Scientist: The surface this nanobody covers, on a GAF domain-containing protein, takes in a short strand, the loops on either side and parts of nearby helices.

The target is: MGENNLLLKQLRSLTQGETNLTANLANISAFLYDQLPDLSWSGFYLFDSAEQMLILGPFQGKPACTRIGIGKGVCGQAFQTKQTLIVENVHLFPGHIACDTATNAEIVVPLISSQGASIGVLDLDSRKFGRFKAKDQQFFEQVAQIVENCWN

The starting binder is: QVQLQESGGGLVQAGGSLRLSCAASGYTVRSHLNGWYRQAPGKEREFVAAIYSDGSTEYADSVKGRFTISRDNAKNTVYLQMNSLKPEDTAVYYCAALASLGGALRFYWGQGTQVTVSS

How are mutants judged?

Colleague: Structures and binding effects alike come from computer predictions, not measurements. Each mutant is built on and compared with the best design so far, the reference. Mutations are always in the binder, and numbering is sequential along each chain, not an antibody scheme.

Scientist: Take L to Q at position 98 with F to V at 107, both in CDR3. L98 rests against target L85 and F93, and F107 against target F93 and P94.

Colleague: The modelled interface deteriorates sharply, and no reliable pose emerges. A polar glutamine and a smaller valine probably cover this hydrophobic patch poorly, though their effects can't be separated.

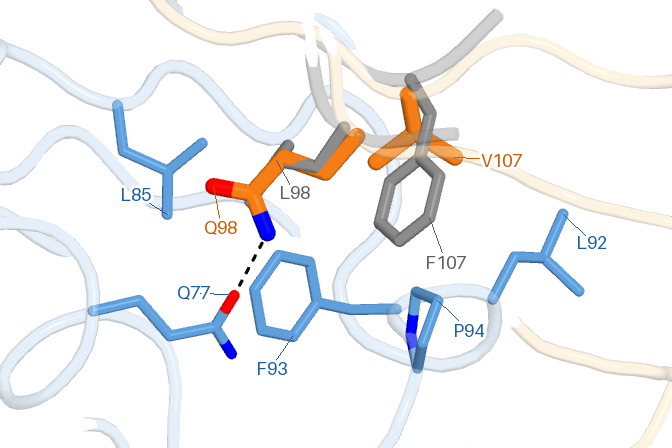
L to Q at 98 and F to V at 107 near target L85, F93 and P94, with old side chains gray, new ones orange and target residues blue. The close-ups each come from a single predicted structure, whose polar contacts are dashed; the text goes by what most predictions agree on, which may be fewer bonds.

Scientist: What about S to R at position 100? The serine hydrogen-bonds to target Q83.

Colleague: That is computed to be strongly unfavorable, leaving the binder's placement uncertain. Arginine may be too long to replace that close polar contact.

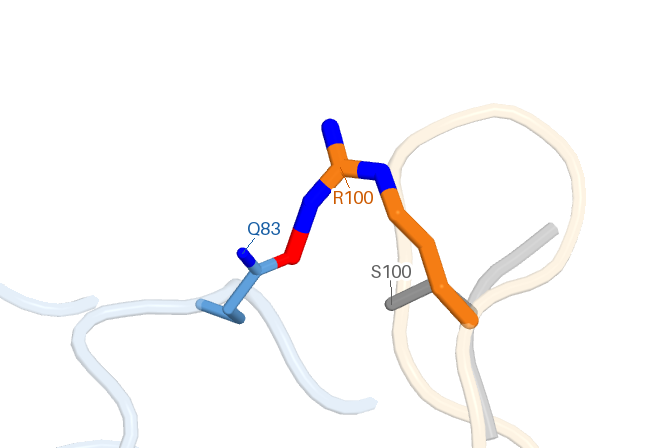
S to R at 100 beside target Q83.

Scientist: And L to I at position 105? This leucine lies against target T81, Q83 and L85, and its backbone hydrogen-bonds to that of target T84 and I86.

Colleague: The modelled interface deteriorates greatly, with no dependable pose. Isoleucine branches closer to the backbone, which might disturb the strand pairing.

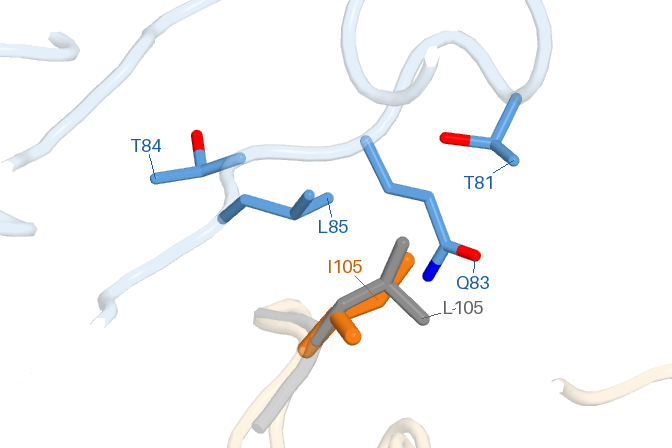
L to I at 105 with target T81, Q83, T84 and L85.

Scientist: Next, Y to R at position 52 with G to P at 103. Y52, in CDR2, grazes target G71, K72, Q77, P94 and G95; G103 grazes target Q83, T84, Q137 and E141.

Colleague: The pair is computed to be very unfavorable. Without a trustworthy pose, the contacts don't say which mutation is responsible.

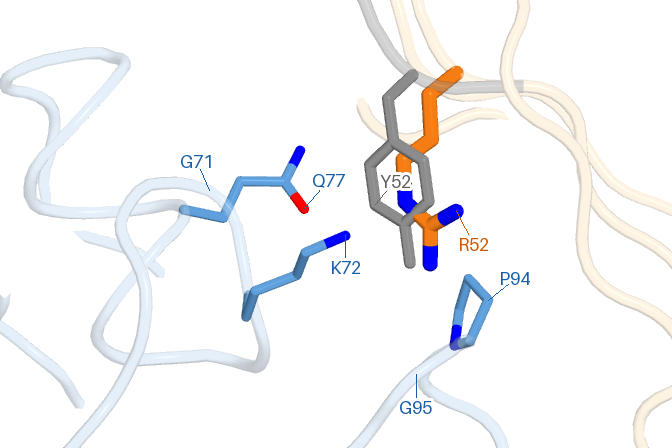
Y to R at 52 among target G71, K72, Q77, P94 and G95.

Scientist: Suppose L to I at position 105 comes with A to V at 104, where alanine sits against target T84 and I86?

Colleague: Again the modelled interface deteriorates badly, and the pose is unresolved. Valine doesn't rescue the isoleucine mutation, and its own effect remains unknown.

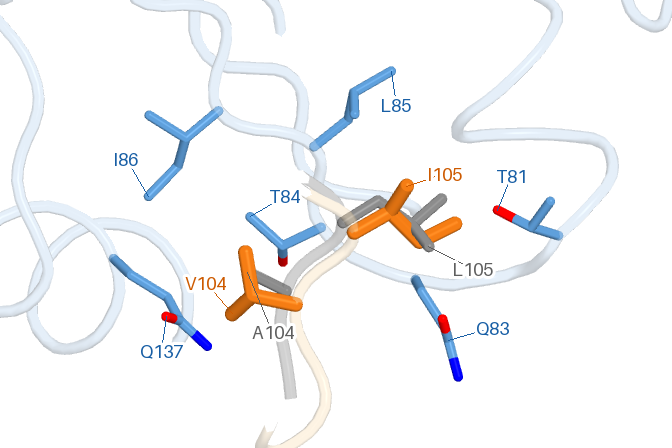
A to V at 104 and L to I at 105 along target T84, L85 and I86.

Scientist: And G to P at position 103 alone, given the glycine's light contacts?

Colleague: It is computed to be highly unfavorable, with no clear placement. Proline restricts the backbone, perhaps excluding a shape CDR3 needs. This could account for the earlier pair without implicating arginine at 52.

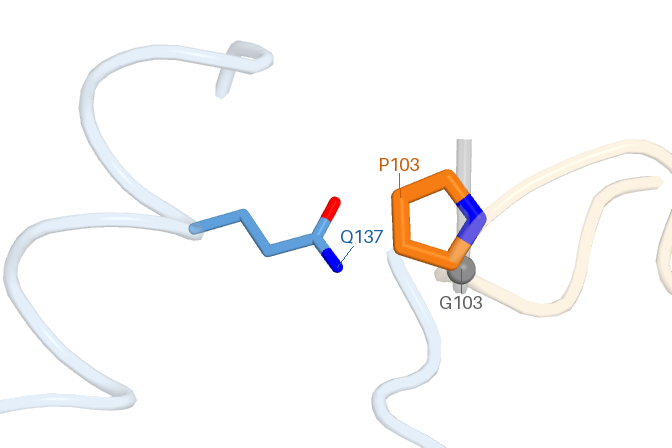
G to P at 103 near target Q137.

Scientist: How about Y to Q at position 52, which skims the target, with F to W at 107, which contacts target F93 and P94?

Colleague: The modelled interface deteriorates, and the new contacts can't be assigned confidently. Losing the ring at 52 or crowding at 107 could each contribute.

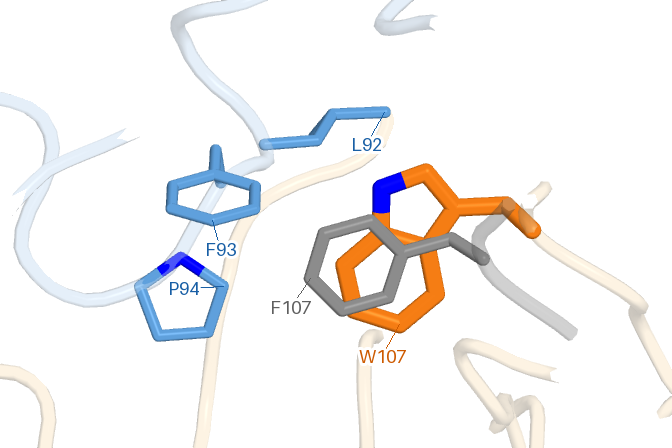
F to W at 107 beside target L92, F93 and P94.

Scientist: What does E to Q at position 58 do? The glutamate hydrogen-bonds to the backbone of target G95.

Colleague: It is computed to be unfavorable, although glutamine keeps that bond. A charged carboxylate may be the better acceptor here.

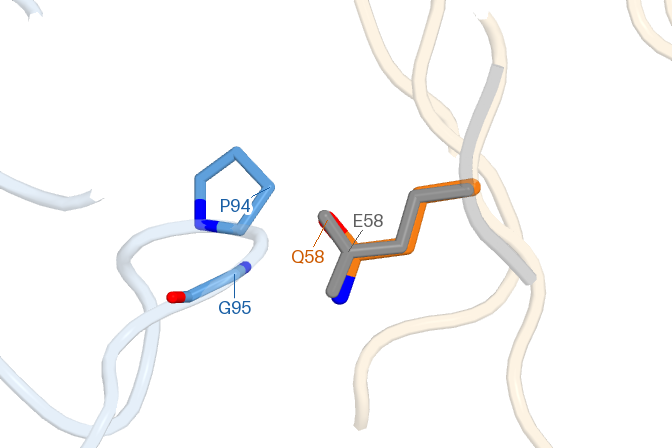
E to Q at 58 with target P94 and G95.

Scientist: And G to D at position 102, whose backbone hydrogen-bonds to target Q137?

Colleague: The modelled interface is essentially unchanged, so glycine stays. The bond persists, plausibly because it needs no side chain, while binder A104 loses contact with target I86.

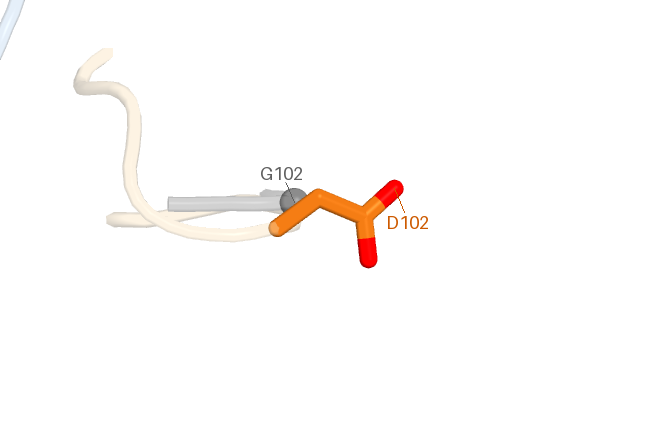
G to D at binder position 102.

Scientist: Consider S to P at position 31, in CDR1, with L to R at 101. Neither original residue touches the target consistently.

Colleague: The modelled interface improves greatly, and this mutant becomes the reference. P31 makes no lasting contact, and R101 only brushes target Q137. Elsewhere, binder H32 gains a hydrogen bond to target Q77 and contact with target T81, while binder F107 loses target P94. Proline may hold CDR1 so that H32 reaches the helix, but neither mutation can be credited alone.

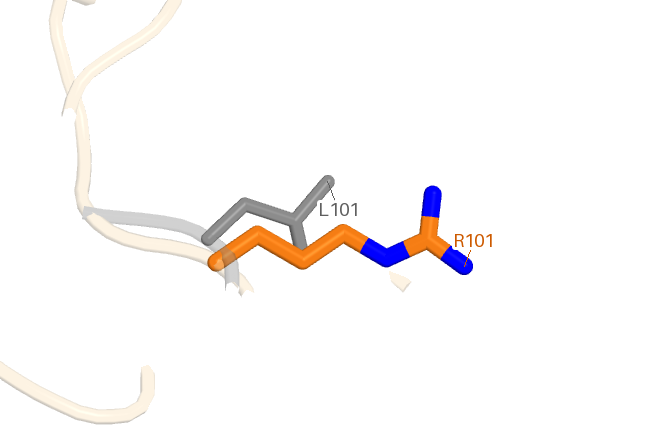
L to R at binder position 101.

Scientist: From there, what of L to F at position 33? The leucine leans on target P94.

Colleague: That is computed to be unfavorable. Phenylalanine still meets P94, but binder A50 no longer does, suggesting that the larger ring displaces a neighbor.

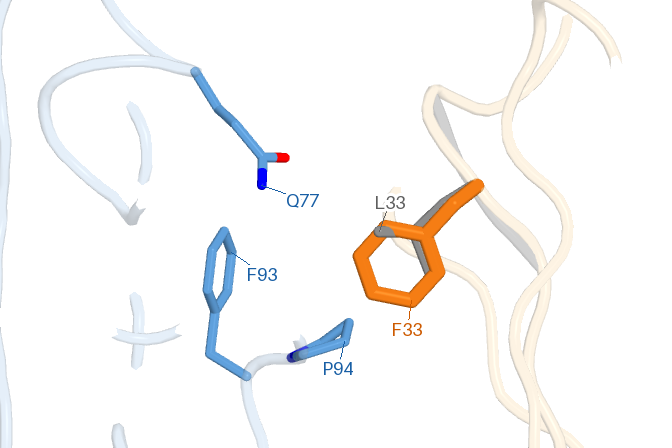
L to F at 33 near target Q77, F93 and P94.

Scientist: And L to R at that position, with E to A at 58, which now only skirts target P94 and G95?

Colleague: The modelled interface deteriorates severely, without a settled pose. A charge against the nonpolar proline ring may be costly, as may removing the glutamate.

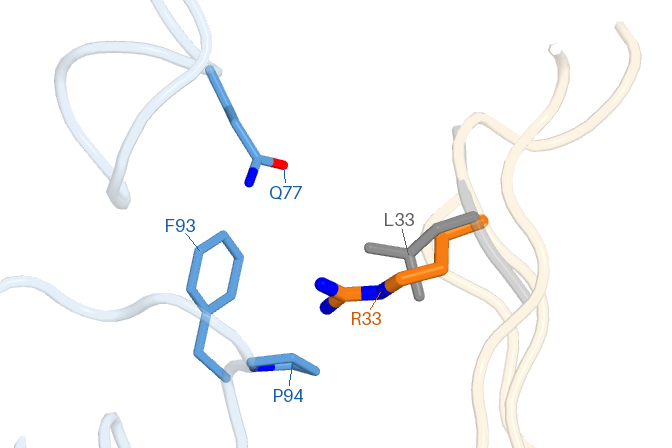
L to R at 33 near target Q77, F93 and P94.

Scientist: What about P back to S at position 31, with N to T at 34? Neither has a persistent target contact.

Colleague: Together they are computed to be strongly unfavorable. The new residues make none either, and binder H32 loses its contacts with target Q77 and T81. That fits proline shaping CDR1, though threonine could also be responsible.

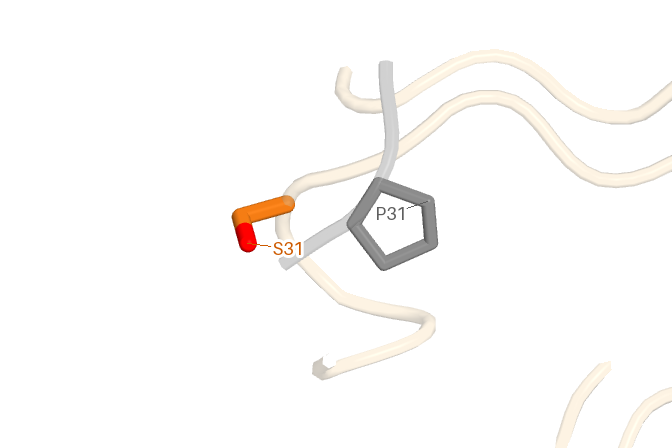
P to S at 31, with the old binder overlaid on the new pose.

Scientist: Now Y to W at position 52, where tyrosine lightly touches target Q77 and P94?

Colleague: The modelled interface improves, making this the reference. Tryptophan settles against target Q77, F93 and P94. Binder H32 adds packing against Q77, while binder L98 loses F93. The broader ring seems to fill the space between the target's helix and loop.

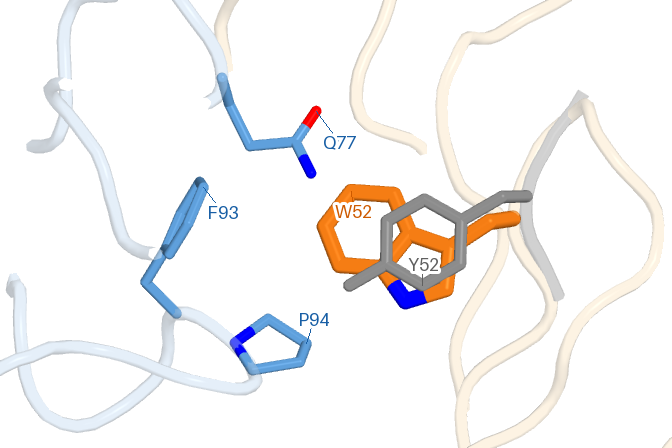
Y to W at 52 with target Q77, F93 and P94.

Scientist: And G to N at position 102, with its backbone bond to target Q137?

Colleague: The modelled interface holds level, and the reference stands. The bond survives, as with aspartate, so the side chain appears to add little.

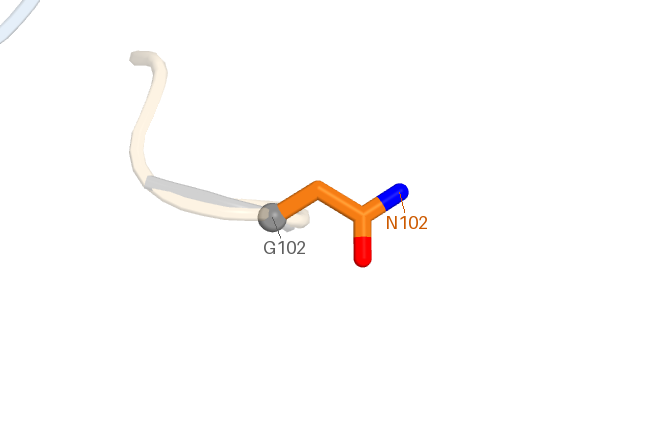
G to N at binder position 102.

Scientist: Take P to A at position 31 with H to I at 32. The proline has no regular contact; the histidine hydrogen-bonds to target Q77 and lies against it and T81.

Colleague: The pair is computed to be roughly neutral and isn't kept. A31 remains out of steady contact, I32 merely grazes Q77 and T81, and binder R45 loses target L92. The contacts don't explain this tolerance, but neither proline nor histidine looks indispensable.

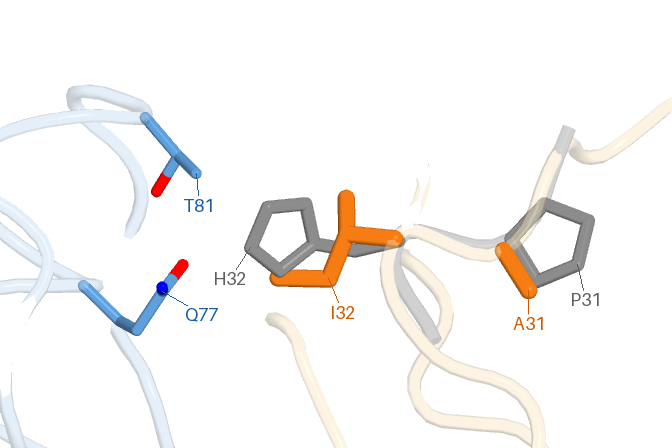
P to A at 31 and H to I at 32, with target Q77 and T81.

Scientist: What happens with S to G at position 100, the partner of target Q83?

Colleague: The modelled interface deteriorates. Glycine makes no stable contact, and binder H32 loses its packing against target Q77. Along with the arginine result, this suggests that serine's short reach and hydroxyl suit the site.

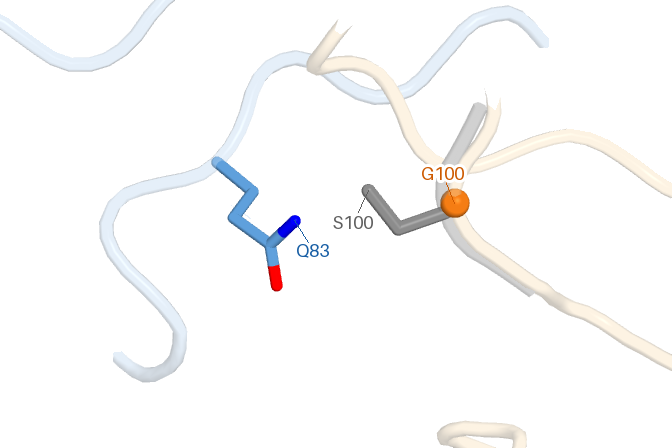
S to G at 100 beside target Q83.

Scientist: And R back to L at position 101, with L to F at 105? R101 currently lacks a consistent contact, while L105 still lies along the target strand.

Colleague: That is computed to be unfavorable. L101 makes no steady contact, F105 keeps the leucine's partners and backbone bonds, and binder R45 loses target L92. Either the lost charge or the added bulk might matter.

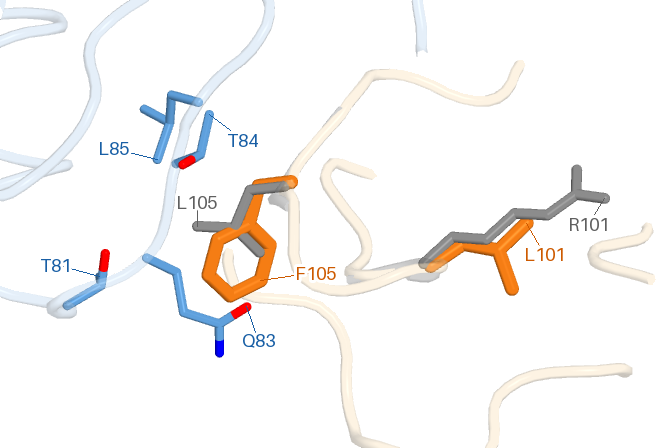
R to L at 101 and L to F at 105, with target T81, Q83, T84 and L85.

Scientist: Which design comes out best overall?

Colleague: The one carrying S to P at 31, Y to W at 52 and L to R at 101. Its modelled interface improves greatly on the start and is confidently predicted.

Its sequence is: QVQLQESGGGLVQAGGSLRLSCAASGYTVRPHLNGWYRQAPGKEREFVAAIWSDGSTEYADSVKGRFTISRDNAKNTVYLQMNSLKPEDTAVYYCAALASRGGALRFYWGQGTQVTVSS

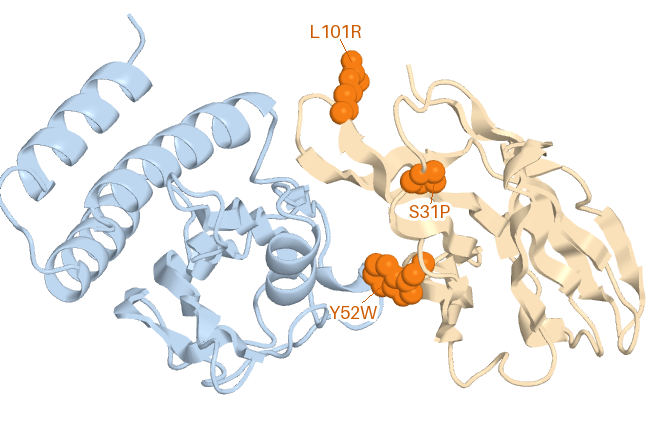
The final complex, with the target pale blue, the binder pale orange and mutated side chains as orange spheres.

Scientist: So what does this target want from a binder?

Colleague: The predictions favor a CDR3 backbone paired with target T84 and I86, with leucine at binder position 105, flexible glycine at 103 and serine at 100 bonding to target Q83. Binder R106 also forms a salt bridge with target E88 in the final model.

They favor hydrophobic cover for target L85, F93 and P94, from binder L33, L98, F107 and a broad tryptophan at 52, while framework Y37, R45 and W109 meet target L92. Glutamate is preferred to glutamine at 58, and P31 with R101 helps as a pair. Position 102 tolerates small polar side chains.

They disfavor proline at 103, isoleucine at 105, arginine or glycine at 100 and a larger ring at 33, and probably also polar replacements over the hydrophobic patch.